# Shaping a helical minibinder against a psyllid FAM136A-like protein

Near the N terminus of the target, an asparagine reached out from its helix and hydrogen-bonded to the binder's backbone. It belonged to protein FAM136A-like isoform X1 from Psyllidae, whose sequence here may represent a single domain.

Target sequence: MGEAANQKINNAVMKIMVDIDKQFLRKMQADMHRCSVKCCENKDATMEGVQECLEVCSAPFMRAQKYLQMEFEQYQTRLQRCVLDCNDEIKDKMGVNPKQSDMDAYTRQFESCAEKCVDKHIALLPTLFQKIKKYLSDNSSY

Starting minibinder, 65 residues: MSEEEKKKKKERLKRAIKEHNEEVKEAVDKLASSGSSYSIKSIIRIILENTVEVIIKLVKEFFFL

That asparagine, target N6, lay beside a long, mostly helical surface. The binder's second helix ran along it from I40 to F64, while the first helix made scattered contacts. All structures and binding effects here are model predictions, and experiments might show otherwise.

Each round placed mutations in the template, the best binder so far, and they were carried forward only if the variant surpassed it.

## The start of the second helix and its neighbors

In round 1, the predicted effect of S36A and I44N was a large reduction in target engagement. Binder S36, in a loop, had only grazed the target, whereas I44 had rested against target M14, M17, L68 and F72. The variant could not be placed reliably. A polar amide among those hydrophobic groups was the likelier cause, although neither mutation was tested alone.

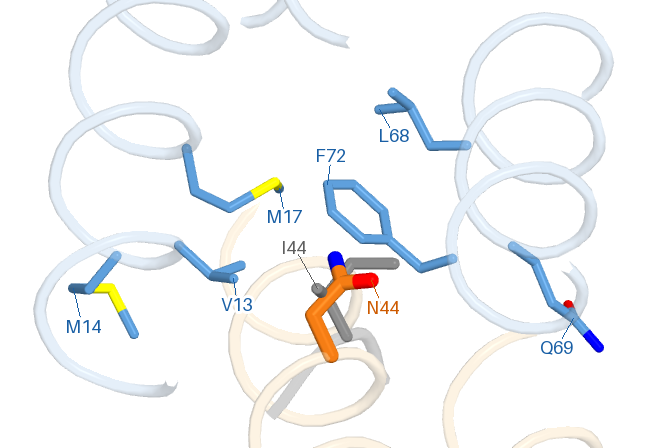
Binder I44N near target M14, M17, L68 and F72, with the old side chain gray, the new one orange and target residues blue. Throughout, dashed lines are the polar contacts of just the one model drawn; only those that persist from model to model count as bonds in the text.

In round 2, V28H and I47S produced far looser predicted binding than the template. Binder V28, on the first helix, had touched target Q69, and binder I47 had lain against target Q69, E73 and Q76. No dependable bound arrangement emerged. Even polar side chains offer methylene groups for packing, and serine may have been too small and polar to cover them.

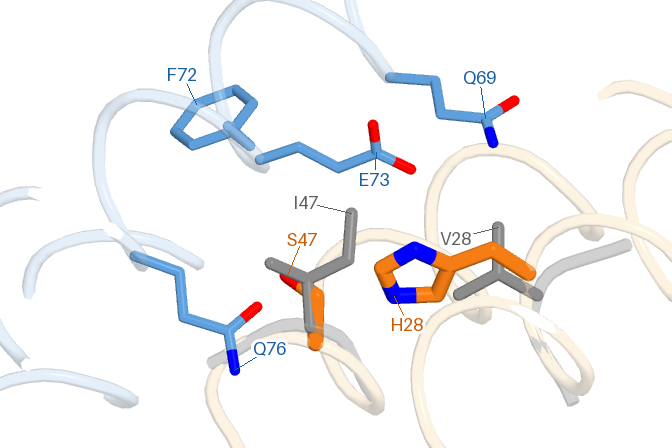
Binder I47S and V28H beside target Q69, F72, E73 and Q76.

Introduced in round 3, I17K and I40N were a severe setback for modelled binding. Binder I17 had contacted target L84, while binder I40 had nestled among target L25, F61, Q65 and L68. The variant's position was uncertain, but both mutations put water-loving groups where hydrocarbon had met leucine, which plausibly made burial costly.

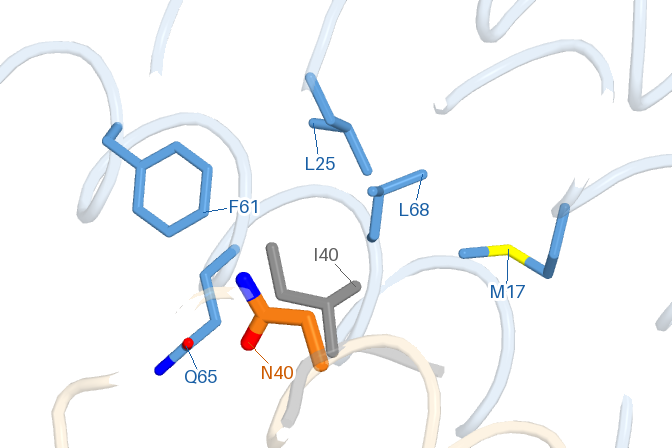
Binder I40N near target L25, F61 and L68, with the variant superimposed on the template's pose.

## Along the second helix

Round 4 combined L48F, I55L and I56V, and the variant's predicted affinity rose above the template's. Binder L48 had touched target V13 and Y75; phenylalanine kept these, reached F72 and Q76, and made a backbone hydrogen bond to N6. Binder L55 retained target Q80, V83 and L84, while binder V56 kept target F110 and exchanged A114 for M1. The broad ring at position 48 may have filled its aromatic surroundings better, but credit could not be divided. All three mutations entered the template.

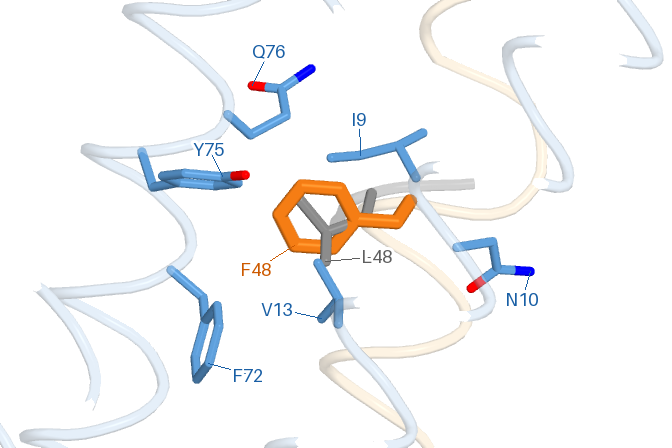
Binder L48F among target V13, F72, Y75 and Q76.

If I40M and E53L were made, round 5 predicted, binding would be badly compromised. Binder M40 still met target M17, Q65, L68 and Q69, though without the backbone hydrogen bond to Q65. Binder L53 stayed against target G2, E3 and N6 and removed a close approach between negative charges, while binder F48 lost its bond to target N6. These modest shifts did not explain so large a loss.

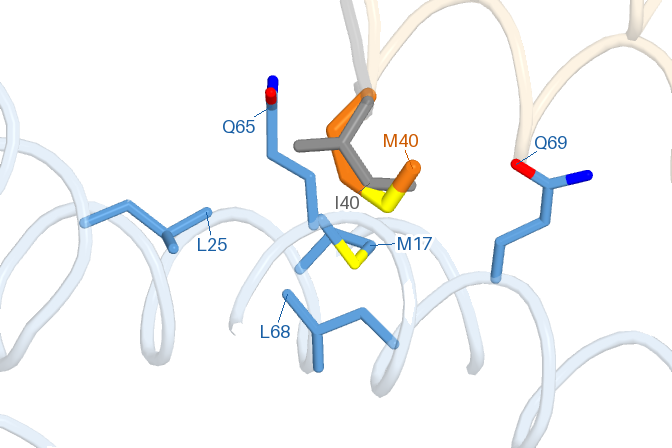
Binder I40M beside target M17, Q65, L68 and Q69.

The variant of round 6, carrying L55Q and F64M, was expected to bind far less tightly than the template. Binder Q55 hydrogen-bonded to the backbone of target Q80 but left L84. Binder F64 had been cradled by target I90, M94, Y106, T107 and F110, whereas methionine only brushed that pocket. Lost hydrophobic packing at either position could have outweighed the new bond.

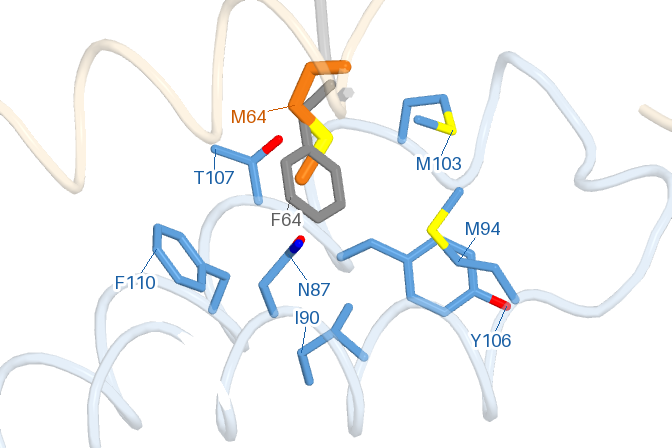
Binder F64M facing target I90, M94, Y106 and F110.

In round 7, R45N and E53D reduced computed engagement relative to the template. Binder N45 remained against target M14 and gained a hydrogen bond to N10. Binder D53 kept its neighbors and bonded to the backbone of target E3. Farther away, binder I40 traded target M17 and Q69 for L25. The cause was unclear, though new hydrogen bonds often gain little because they replace bonds to water.

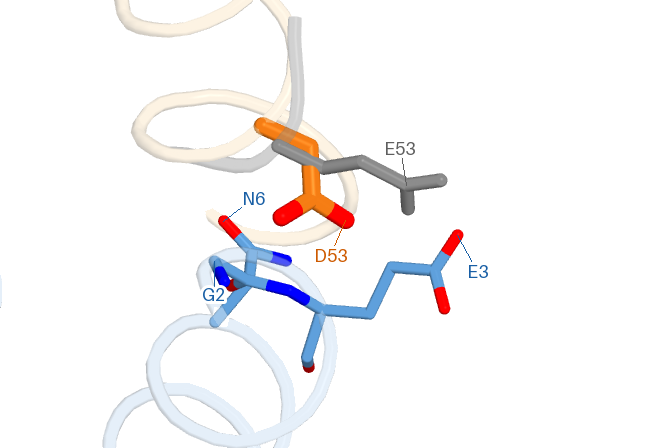
Binder E53D next to target G2, E3 and N6.

## The binder's C-terminal turns

In round 8, V28I and F63K gave much looser modelled binding than the template. Binder V28 had only skimmed target Q69 and E73, while binder F63 had leaned on target K91. The variant had no trustworthy placement. A ring can lie along a lysine's hydrocarbon stem, whereas another lysine might have repelled its charge.

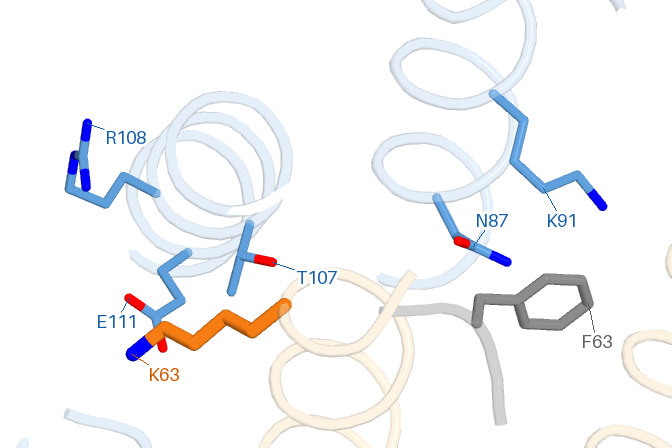
Binder F63K near target N87, K91 and E111, with the variant overlaid on the template's pose.

K41M and L55F, introduced in round 9, were a major predicted setback. Binder M41 kept target M14 and added M17. Binder F55, despite its greater size, retained only target Q80 and lost V83 and L84. Hydrogen bonds from binder E49 to target N6 and from binder T51 to target Q76 also disappeared, suggesting that the ring fitted poorly and disturbed the helix's seating.

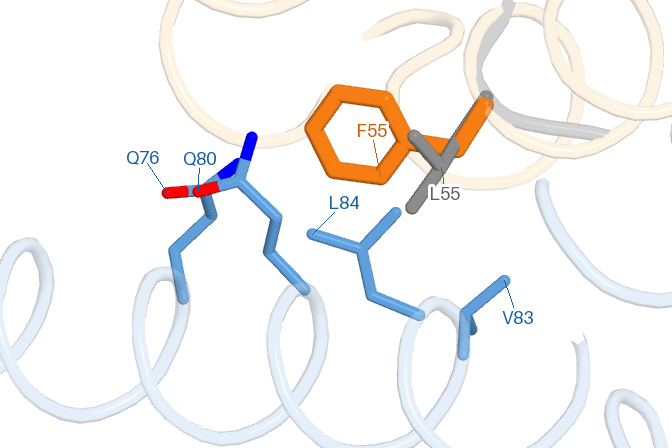
Binder L55F beside target Q80, V83 and L84.

With V28T and F64N in round 10, computed affinity sank far below the template's. Binder T28 remained as marginal as valine had been. Binder N64, however, made no lasting contact with the pocket around target Y106 and F110 that phenylalanine had occupied. Emptying this largely hydrophobic pocket seemed the simplest explanation.

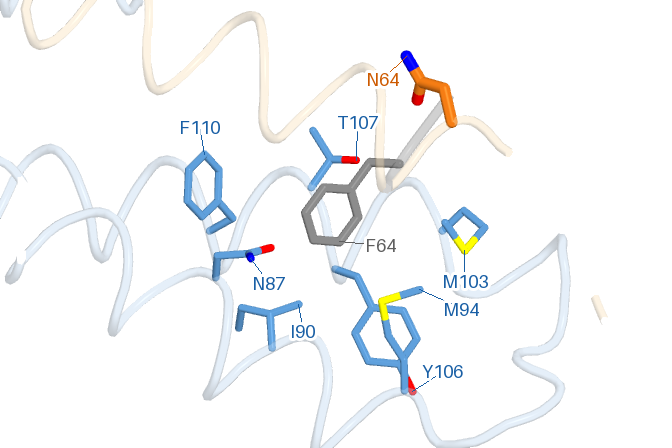
Binder F64N with target I90, M94, Y106 and F110.

## The central patch and the flanking first helix

Round 11 tested I17V and F48K, which were predicted to compromise binding severely. Binder I17 had touched target L84, and binder F48 had sat among target V13, F72, Y75 and Q76. No convincing complex was obtained. Burying lysine's charge in place of the ring would probably have carried a heavy desolvation cost.

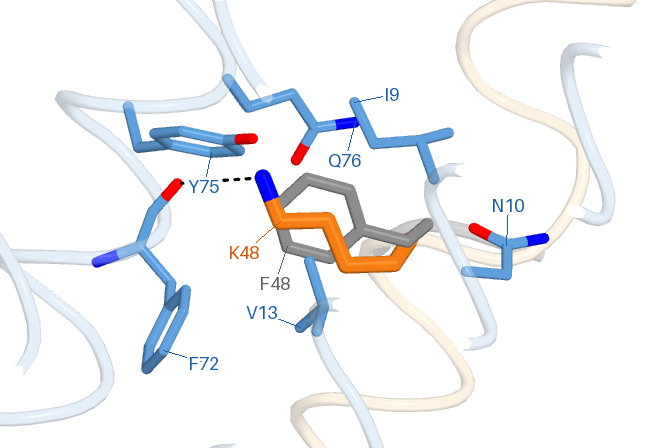
Binder F48K among target V13, F72, Y75 and Q76.

The variant of round 12, with I17V and F62I, was predicted to bind more tightly and became the template. Binder V17 still met target L84, and position 62 had no persistent target contact before or after. Elsewhere, binder Y38 settled against target M62 and Q65 and hydrogen-bonded to Q69. Contacts at the mutated positions did not explain the gain, but the tolerance of I17V here pointed to F48K as the main liability in round 11.

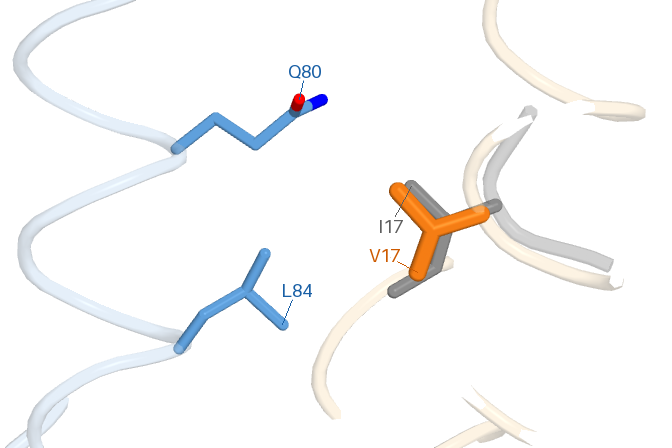
Binder I17V near target Q80 and L84.

In round 13, the computed effect of I44A and R45K was reduced engagement. Binder A44 still touched target M17 and F72, and binder K45 still touched target M14. Among other shifts, binder Y38 lost its packing against target M62 and Q65. Alanine offers much less surface than isoleucine, so the same neighbors may have concealed a looser fit.

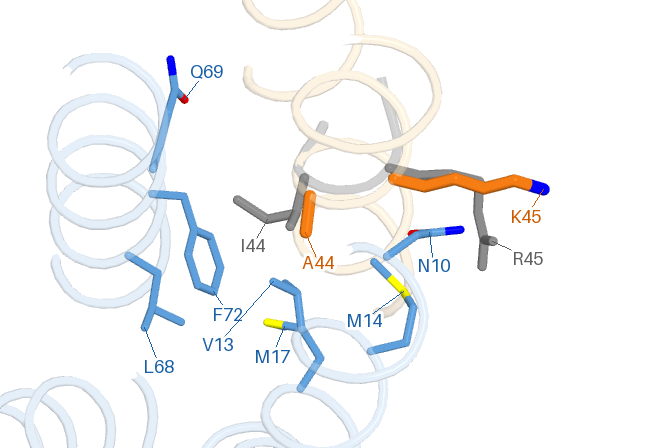
Binder I44A and R45K beside target M14, M17 and F72.

## The ends of the interface and the helix between them

In round 14, I47L and F64L produced tighter predicted binding, and both joined the template. Binder L47 kept target E73, gained F72, and replaced packing on Q76 with a backbone hydrogen bond. Binder L64 gave up target I90, M94 and M103 but held Y106 and F110 and added T107. Binder K6 also engaged target K91 and M94. Either mutation could have driven the gain, but position 64 evidently did not require a ring.

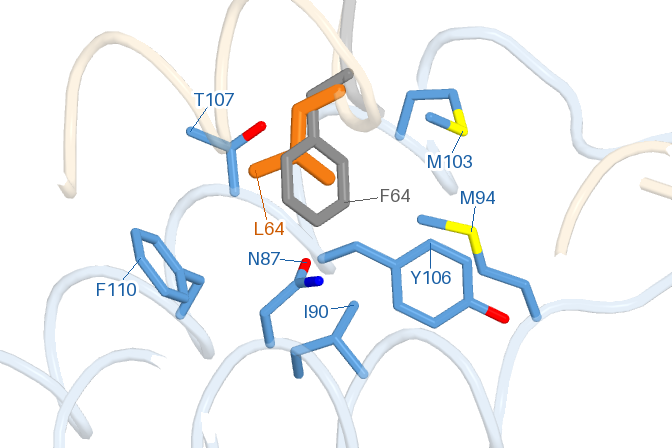
Binder F64L facing target M94, Y106, T107 and F110.

Introduced in round 15, F63H and L64T were a setback for predicted binding. Binder H63 stayed on target K91 and replaced packing against N87 with a hydrogen bond. Binder T64 withdrew from target Y106, T107 and F110, merely grazing M103, and binder M1 and K6 lost contacts too. As in round 10, a small polar side chain appeared ill suited to the pocket.

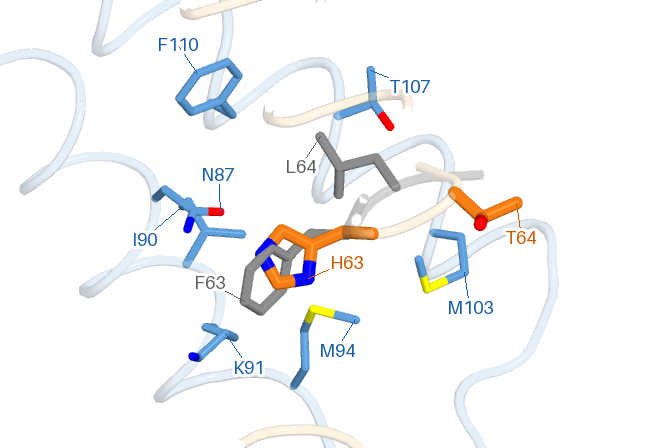
Binder F63H and L64T near target N87, K91, M103 and F110.

Round 16 brought together K10E, I40M and E53L, and modelled affinity fell below the template's. Binder K10 had formed a salt bridge with target D88; glutamate bridged to target K91 instead but lay near the negative charge of D88. Binder M40 lost target Q69, binder L53 kept its neighbors, and binder K6 lost its bonds to the target backbone. Since I40M and E53L had also fared poorly in round 5, the charge reversal could not be singled out.

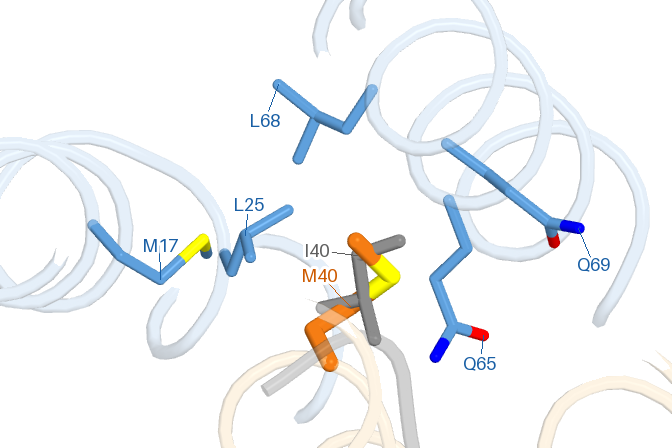
Binder I40M with target M17, L25, Q65, L68 and Q69.

If E49D, L55R and K60Y were made, according to the round 17 prediction, binding would be greatly weakened. Binder E49 had bonded through its backbone to target N6, binder L55 had covered target Q80 and V83, and binder K60 had formed a salt bridge with target E111. The variant found no well-defined position. A buried arginine and a missing salt bridge were both plausible causes.

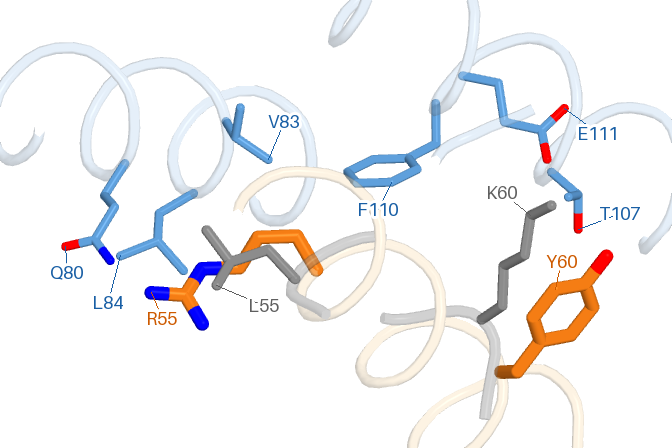
Binder L55R and K60Y beside target Q80, V83, F110 and E111.

The variant of round 18, bearing K6L, I40Y and N50H, was expected to bind far less tightly than the template. Binder K6 had hydrogen-bonded to the backbone of target K91 and M94, whereas leucine made no sustained contact. Binder Y40 kept target M17 and Q65 but exchanged L68 and Q69 for L25, and binder position 50 remained peripheral. Both the lost lysine bonds and tyrosine's bulk may have contributed.

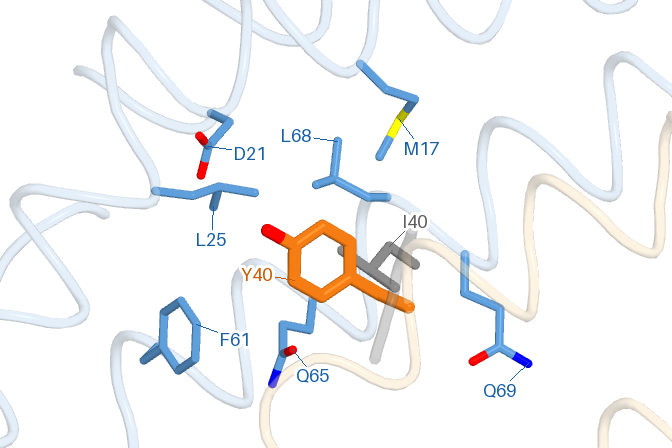
Binder I40Y among target M17, L25, Q65, L68 and Q69.

## The whole interface

The best design was the template established in round 14. It carried I17V, I47L, L48F, I55L, I56V, F62I and F64L, and was predicted to bind far better than the starting design, with a confidently modelled interface.

Final sequence: MSEEEKKKKKERLKRAVKEHNEEVKEAVDKLASSGSSYSIKSIIRILFENTVEVLVKLVKEIFLL

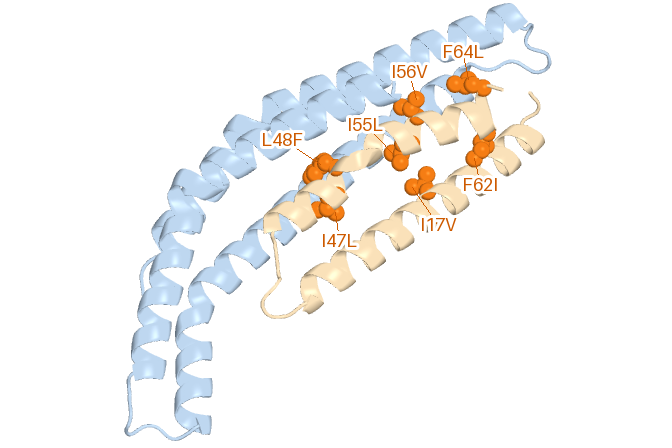
The final complex, with the target pale blue, the binder pale orange and side chains that differ from the start shown as orange spheres.

The predictions favored a continuous hydrophobic face on the binder's second helix, although every preference was inferred from mutations made in combination. Isoleucines at binder positions 40 and 44 suited the patch around target M17, L68 and F72. Leucine at 47 and phenylalanine at 48 covered the center near target F72 and Y75. Leucine at 55 fitted against target Q80 and V83, and valines at 52, 56 and 59 continued the face. At 64, leucine or phenylalanine reached target Y106 and F110.

Around this face, the favored design kept polar anchors: backbone hydrogen bonds to target N6, binder K6 against the target backbone, and salt bridges from binder K10 and K60 to target D88 and E111, respectively. The predictions disfavored variants with polar or charged side chains at binder positions 40, 44, 47, 48, 55, 63 or 64, with alanine at 44, with methionine at 40 or 64, or with aromatic rings at 40 or 55. They favored well-fitted hydrophobic packing over extra hydrogen bonds gained at its expense.